Nanobody variants against a bacterial NUDIX hydrolase

Target, a bacterial NUDIX hydrolase: MKISLEKAKQNKLFYFVVTGVIYHPKLKKCLILQRSKKEVAHPGLWGVIGGKLEWDDLKNNPITRKNFDILDWEGMVEKLILREAKEECGLEVVDPRYLNSVAYLRTDRVPTICCKFAVKRKKGRIKLAPEFDDFNWVNVQEVKKYKCIQGIAEEVGKTIRIYLPT

Starting nanobody, numbered sequentially like the target: QVQLQESGGGLVQAGGSLRLSCAASRSLRKADSLNWYRQPPGMQRELVATILSDGFTDYADSVKGRFTISRDRARNTVYLQMNSLKPEDTGVYYCNAVIYYPSYYEIDDYWGQGTQVTVSS

The predicted pose of the binder on its target:
């Protein structure tokens, strides 16, 4: 059975995106990335990794199970954040944890659901994608020194609490 | 920053065909939409064709059935196949990529420099 976006009900679609706060367990800090100052909108703003779930993510992966005529792809959201960590900053990450979610209408009127995750760095050296100029590892106090997307300091704090030993 | 470079324009007789190409300096995997616009002489730039990240395509009414937008993900290239060309199709054709960065709530537009298409009677 082949899945086709052409058969989906187009007027019922939201874009599904994720963002990820990457925790460094040895530094006990989180990764923030600076948008390239060469980009048109919001140059030099600090944020975290992120990406969009695509139909190609389904097409290019085997199904997990079939319930009647419905095909399931288990773990696609988790795989998305792992892919984006590698692509955007060259890191291998593990152990995704849900932080929260938001829904919004983009300025070009595309309805969107964003799920926000904490993830833990496993290995790798930072290799920034071209859309980023810089990076830093920050704790809750240090992140306040940066011009960030609203909410990043809270997400950093929550991420550190999730991964610190009790 | 994405750099876009169009090619394949030129002079062609009415009823003829051209294939425009737009090469990107880096991956367009994250693009929400890839578009072709045109600017006829003395007129405003107008949308001609769209391909979305999910493969959905849409066209201006004036080119439906004659023009086809496509992409080659491996080559980071967008194409516009233009068949049954009319003098009214004359103009500068621009490639456009729209990319959304969810971590930054940022929509960026990237434009090529354009390629001239001239359709003679």
């Amino acid at each position: 059975m082949k899945i086709s976006l052409e058969k989906a009900k187009q007027n019922k679609l939201f874009y599904f995106v994720v963002t990820g706060v990457i925790y460094h367990p040895k530094l006990k800090k989180c990764l923030i990335l600076q948008r390239s100052k060469k980009e048109v909108a919001h140059p030099g703003l600090w944020g975290v990794i992120g990406g969009k779930l695509e139909w190609d993510d389904l097409k290019n992966n085997p199904i997990t199970r079939k319930n009647f005529d419905i095909l399931d792809w288990e773990g696609m959201v988790e795989k998305l954040i792992l892919r984006e960590a590698k692509e955007e900053c060259g890191l291998e990450v593990v152990d995704p944890r849900y932080l929260n979610s938001v829904a919004y209408l983009r300025t070009d009127r595309v309805p969107t659901i964003c799920c926000k995750f904490a993830v833990k760095r496993k290995k790798g050296r930072i290799k920034l994608a071209p859309e980023f100029d810089d990076f830093n590892w920050v704790n809750v106090q240090e992140v306040k020194k940066y011009k960030c997307i609203q909410g990043i300091a809270e997400e950093v704090g929550k991420t550190i609490r999730i991964y610190l030993p009790t | 920053q994405v750099q876009l470079q169009e090619s394949g324009g030129g002079l062609v007789q009415a009823g003829g065909s051209l294939r425009l190409s737009c090469a990107a300096s880096r991956s367009l995997r994250k693009a929400d939409s890839l578009n072709w616009y045109r600017q006829p002489p003395g007129m405003q730039r107008e949308l001609v064709a769209t391909i979305l990240s999910d493969g959905f395509t849409d066209y201006a009414d004036s080119v439906k059935g004659r023009f086809t937008i496509s992409r080659d993900r491996a080559r980071n290239t967008v194409y516009l196949q233009m068949n049954s060309l009319k003098p009214e199709d004359t103009g500068v054709y621009y490639c456009n990529a729209v990319i959304y960065y969810p971590s930054y709530y940022e929509i960026d537009d990237y434009w090529g420099q354009g390629t001239q298409v001239t359709v003679s009677s």

All structures and outcomes here are computed predictions, not measurements.

Ile107Arg/Tyr110Trp, both in CDR3, ranked far lower than the starting design. The binder's Ile107 had rested against target Asp108, and Tyr110 had hydrogen-bonded to target Glu39. The variant could not be placed reliably, so any pairing of the arginine with that aspartate remained speculative. The starting design stayed the parent.

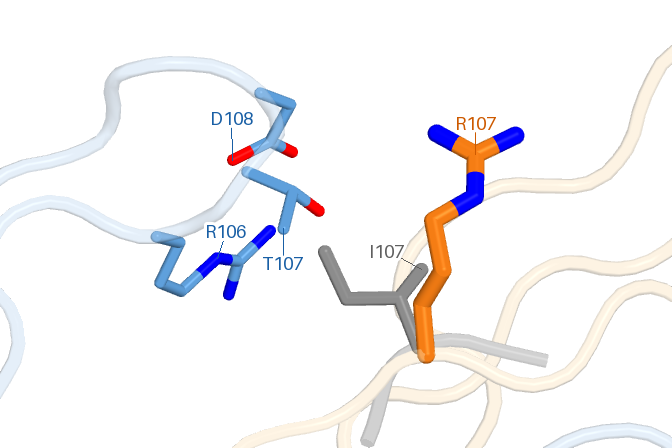
Ile107Arg beside target Arg106, Thr107 and Asp108, with the old side chain gray, the new one orange and target residues blue. Throughout, dashed lines are the polar contacts of just the one model drawn; some don't hold up in repeat predictions, and the text doesn't count them.

With Arg26Ile/Tyr104Lys, the modelled interface deteriorated sharply. Arg26 in CDR1 had formed salt bridges with target Glu39 and Glu131. The binder's Tyr104 in CDR3 had filled a pocket lined by target Arg35, Leu45, Trp46, Gly47, Phe132 and Ile149. No dependable pose emerged, perhaps because isoleucine cannot form salt bridges and a flexible, charged lysine substitutes poorly for a ring.

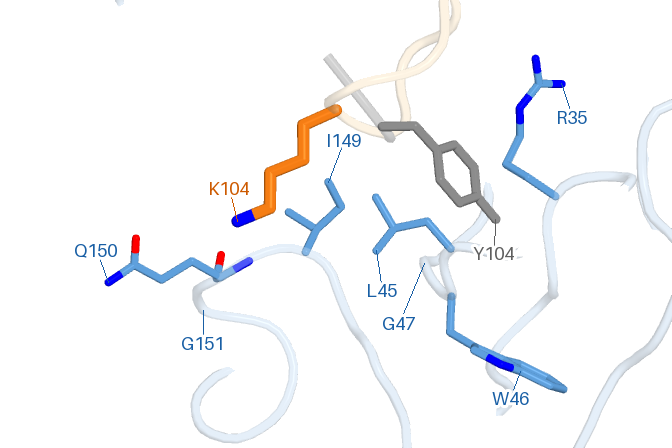
Tyr104Lys laid onto the parent's pose, near target Arg35, Leu45, Trp46 and Ile149.

Tyr100Glu/Ser103Leu ranked far below the parent. In CDR3, Tyr100 had lain against target Tyr104 and Arg106, while Ser103 had hydrogen-bonded to the backbone of target Val48. The variant's placement was uncertain, but losing a ring and crowding a small polar site were both plausible costs.

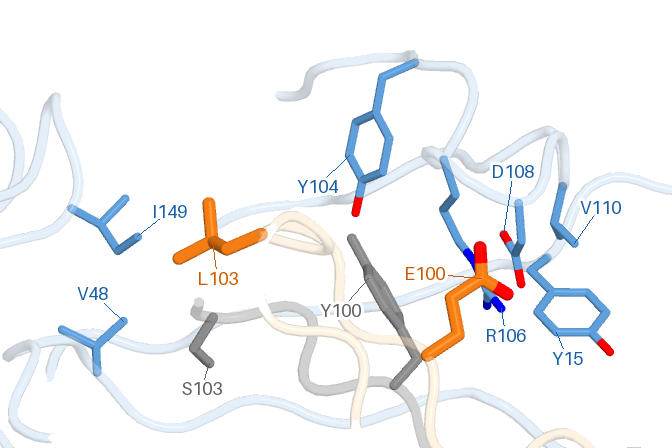
Ser103Leu and Tyr100Glu laid onto the parent's pose, near target Tyr15, Val48, Tyr104 and Arg106.

Tyr105Phe/Ile107Thr/Tyr110Asn ranked lower. The binder's Tyr105 had touched target Tyr104 and Ile149, and the other two residues had met target Asp108 and Glu39. Phenylalanine kept the ring while the other side chains shrank, but without a trustworthy pose the contacts could not explain the decline.

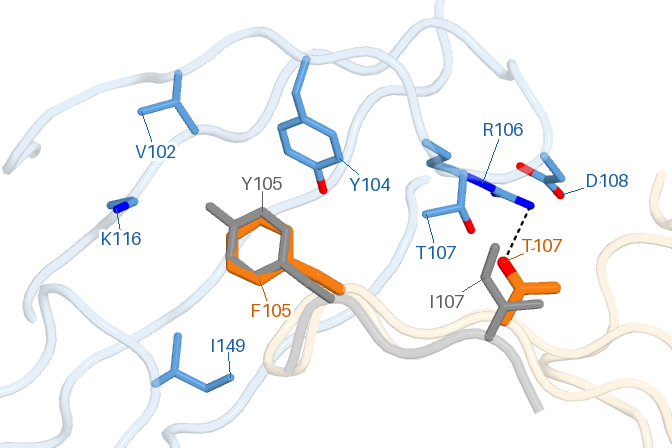
Tyr105Phe and Ile107Thr near target Tyr104, Arg106, Asp108 and Ile149.

The modelled interface deteriorated greatly with Arg26Glu/Tyr104Glu/Tyr105Ala, and no reliable pose was found. The replacements reversed a charge that had paired with target Glu39 and Glu131, put an acid in place of the pocket-filling ring, and trimmed the neighbouring ring to a methyl group. Any of these could have contributed.

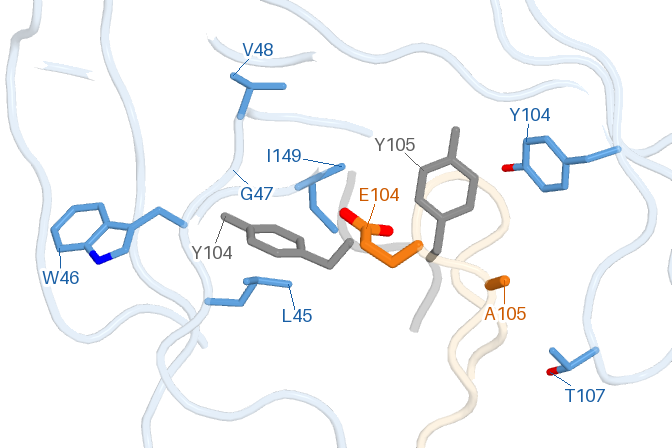
Tyr104Glu and Tyr105Ala laid onto the parent's pose, near target Leu45, Trp46, Tyr104 and Ile149.

Pro102Ile/Ser103Phe/Tyr105Asp ranked much lower. The binder's Pro102 had sat against target Val17, Gly50 and Gly51, where its compact ring probably also fixed the bend of CDR3. The variant gave up that constraint, the serine's hydrogen bond to target Val48 and the ring that had met target Ile149. Its position on the target was unresolved.

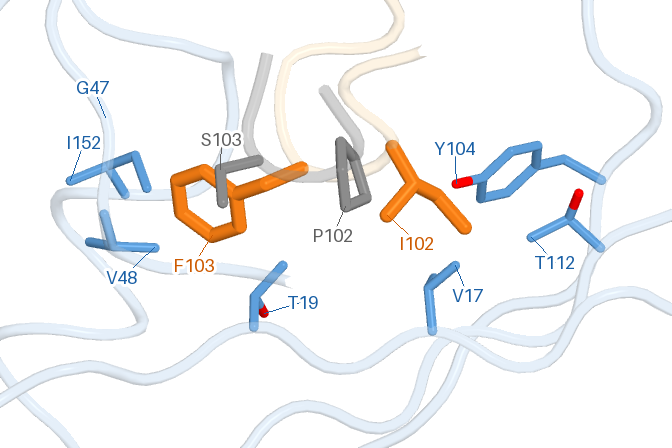
Pro102Ile and Ser103Phe laid onto the parent's pose, near target Val17, Thr19 and Val48.

Gly55Ile/Tyr100Phe/Tyr105Arg ranked higher. In CDR2, Ile55 reached target Lys59, whereas glycine had made no lasting contact. Phe100 lost the hydrogen bond to target Tyr104 but kept its packing there and on Arg106, and added contact with Tyr15 and a backbone hydrogen bond to Lys52. Arg105 still lay against target Tyr104 and Ile149, despite the like charge of target Lys116 nearby. The binder's Asp32 also gained a hydrogen bond to target Tyr15 while losing its salt bridge to Arg106. Better seating against the target's aromatic residues may have helped, though no single replacement could be credited. This variant became the parent.

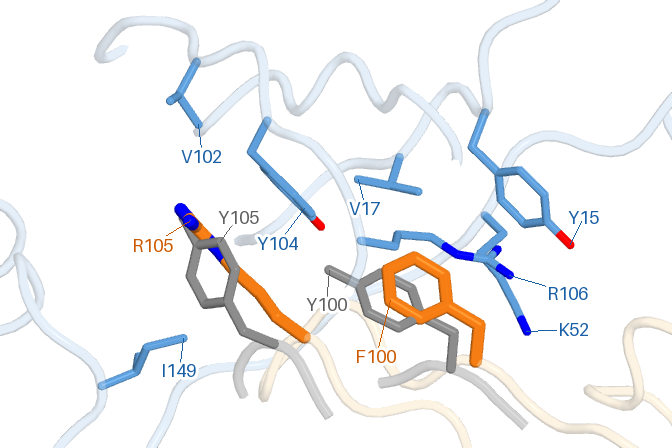
Tyr100Phe and Tyr105Arg near target Tyr15, Lys52, Tyr104, Arg106 and Ile149.

Tyr104Phe/Glu106Val improved the modelled interface. In the parent, the binder's Tyr104 had hydrogen-bonded to the backbone of target Leu33 and Arg35. Phe104 lacked those bonds, yet kept the packing on Arg35, Leu45, Trp46 and Phe132 and added Gly47, suggesting that the ring mattered more than its hydroxyl. Val106 stayed against target Arg35 and His42, without the glutamate's hydrogen bond to His42 or its contact with Ala41. Their separate shares were unknown, and both were carried into the new parent.

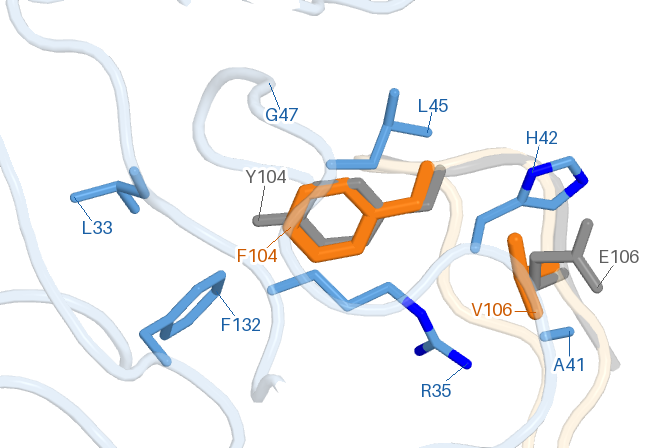
Tyr104Phe and Glu106Val near target Leu33, Arg35, His42, Leu45 and Phe132.

Pro102Thr/Phe104Gly/Tyr110Val ranked far lower than this parent. Thr102 preserved the proline's contacts with target Val17, Gly51 and Lys52 and added a hydrogen bond to the Gly51 backbone. Gly104, however, only grazed target Ile149, and Val110 lost the tyrosine's hold on target Glu39. The emptied pocket seemed the likeliest cost.

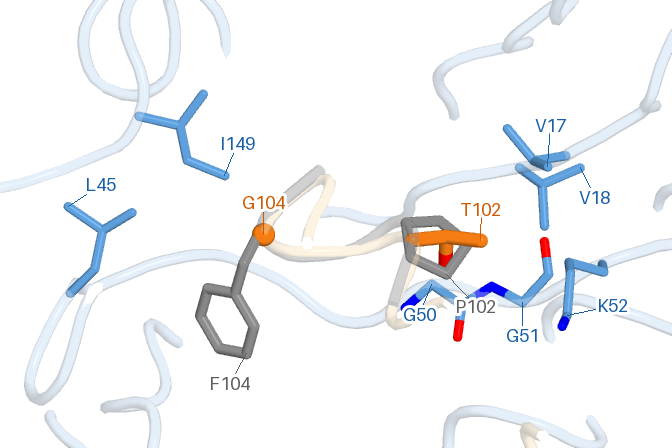
Pro102Thr and Phe104Gly near target Val17, Leu45, Gly51, Lys52 and Ile149.

Arg29Tyr/Ser103Tyr/Ile107Ala made the modelled interface deteriorate markedly. In CDR1, Tyr29 exchanged salt bridges with target Glu84 and Glu87 for a hydrogen bond to Glu131. Tyr103 leaned on target Val48 but lacked the serine's bonds to the Val48 and Gly50 backbone, and Ala107 scarcely reached target Arg106 and Asp108. The binder's Phe104 also lost contact with target Phe132, hinting that the bulkier neighbour had disturbed it.

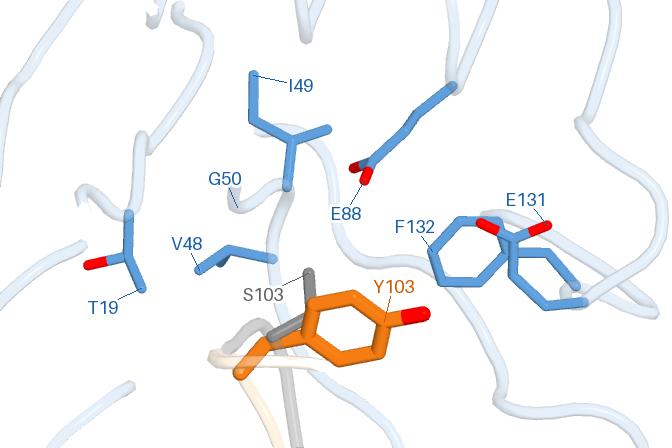
Ser103Tyr near target Thr19, Val48, Gly50, Glu88 and Phe132.

Ile99Glu/Pro102Leu/Ser103Leu fell far below the parent in rank. The binder's Ile99 had only brushed target Lys52, whereas Pro102 and Ser103 had fitted closely along the target's stretch from Val48 to Lys52. No credible pose was obtained, and two leucines may have been too large for that space.

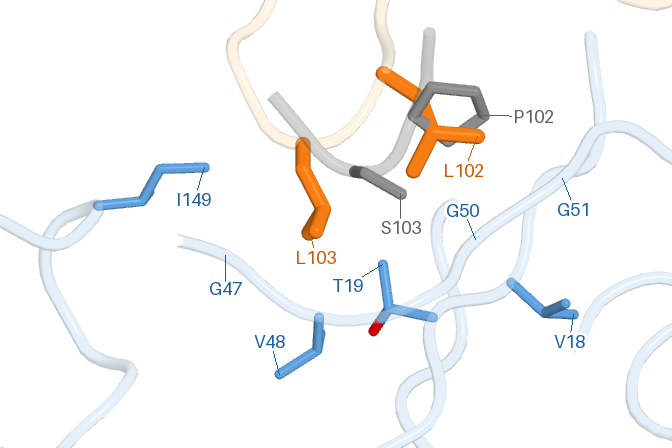
Pro102Leu and Ser103Leu near target Thr19, Val48, Gly50 and Gly51.

With Phe104Ser/Val106Trp, the ranking dropped steeply. Of the phenylalanine's pocket contacts, Ser104 retained only target Arg35. Trp106 left Arg35 and spread over target Ala41, His42 and Thr107, while the binder's Ser103 lost its bond to target Gly50. A large ring outside the pocket apparently could not make up for one removed from inside.

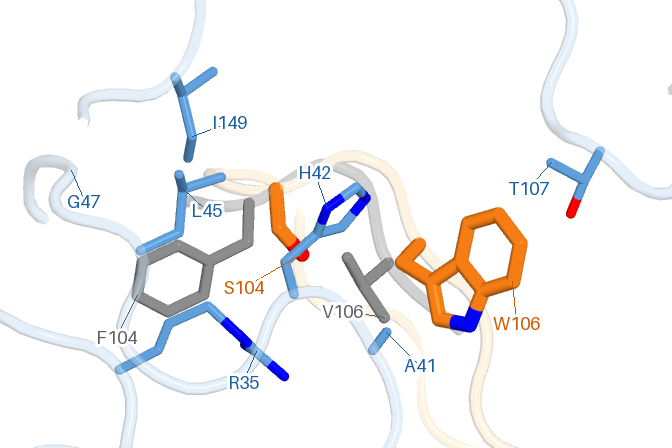
Phe104Ser and Val106Trp near target Arg35, Ala41, His42, Leu45 and Thr107.

Ile55Asp/Phe100Tyr/Ser103Asp ranked much lower. Asp55 lost the isoleucine's faint contact with target Lys59. Tyr100 regained its hydrogen bond to target Tyr104 but gave up the contacts with Tyr15 and Lys52. Asp103 lost both of the serine's hydrogen bonds and brought a negative charge close to target Glu88. Since tyrosine at 100 had been tolerated in the starting design, this repulsion was the stronger suspect.

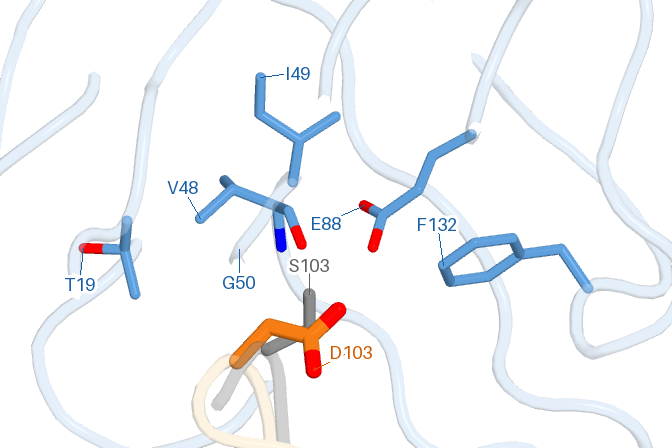
Ser103Asp near target Val48, Gly50, Glu88 and Phe132.

The modelled interface deteriorated heavily with Phe104Asp/Val106Ser. Asp104 formed a salt bridge with target Arg35, and Ser106 hydrogen-bonded to target His42 in place of the valine's packing. However, the contacts with target Leu45, Trp46, Gly47 and Phe132 disappeared, as did both hydrogen bonds from the binder's Ser103. The new polar pairings seemed a poor exchange for a filled pocket.

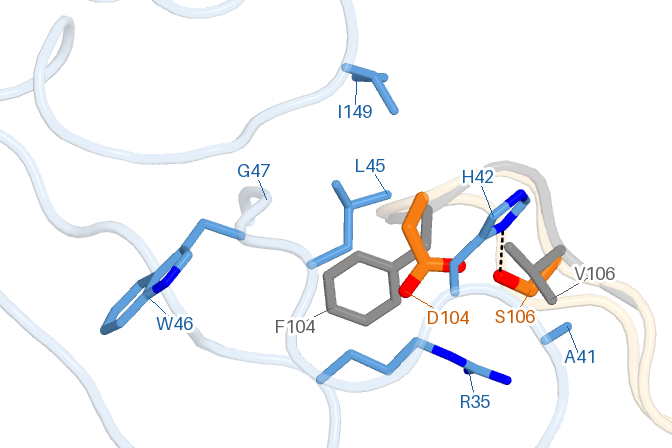
Phe104Asp and Val106Ser near target Arg35, His42, Leu45 and Trp46.

Pro102Met/Phe104Tyr/Val106Tyr ranked far lower. The pose shifted and two binder residues traded sites: Met102 entered the pocket at target Arg35, Leu45 and Trp46, while the binder's Tyr104 moved to the proline's former place by target Val17, Gly51 and Lys52. Tyr106 kept only the contact with target His42. Tyrosine at 104 had occupied the pocket in earlier parents, so the shift more likely arose from the accompanying replacements.

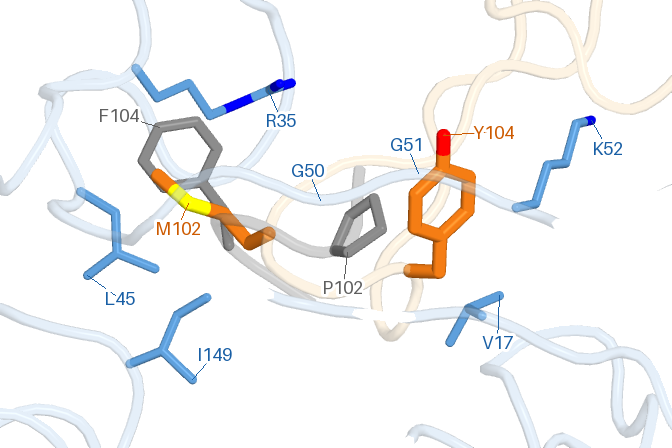
Phe104Tyr and Pro102Met near target Val17, Arg35, Leu45 and Lys52, with the old binder laid onto the new pose.

The best design overall carried Gly55Ile/Tyr100Phe/Tyr104Phe/Tyr105Arg/Glu106Val. It ranked far higher than the start, with moderate confidence in its predicted interface.

Final nanobody: QVQLQESGGGLVQAGGSLRLSCAASRSLRKADSLNWYRQPPGMQRELVATILSDIFTDYADSVKGRFTISRDRARNTVYLQMNSLKPEDTGVYYCNAVIFYPSFRVIDDYWGQGTQVTVSS

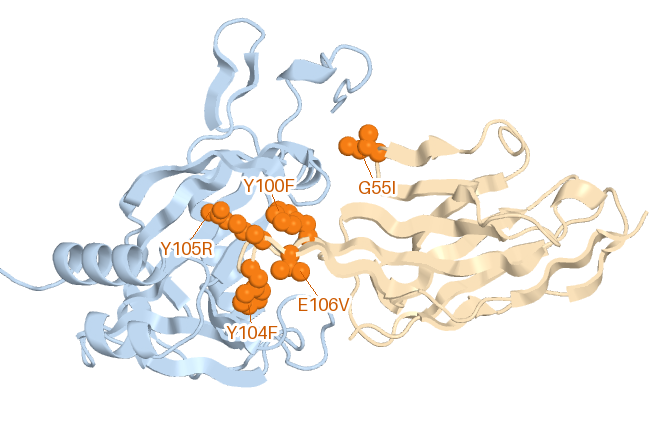
The whole final complex, with the target pale blue, the binder pale orange and side chains that differ from the start as orange spheres.

The predictions favored an interface centred on CDR3, although every replacement came with others and the preferences at single positions are inferred. Binder position 104 suited an aromatic ring, phenylalanine in the best design, in the pocket formed by target Arg35, Leu45, Trp46 and Phe132. Compact Pro102 and small, polar Ser103 fitted the target backbone beside it, and Phe100 lay against target Tyr15, Tyr104 and Arg106. Arginine at 105 and valine at 106 were accommodated, with Ile107 and Tyr110 retained along the edge. In CDR1, the basic Arg29 and Lys30 complemented the target's acidic patch of Glu84, Glu87, Glu88 and Glu131.

The predictions disfavored small or charged residues at binder position 104, bulky or acidic ones at 103, and replacing Pro102 or the CDR1 arginines. On this target, added hydrogen bonds or salt bridges did not appear to compensate for an empty aromatic pocket.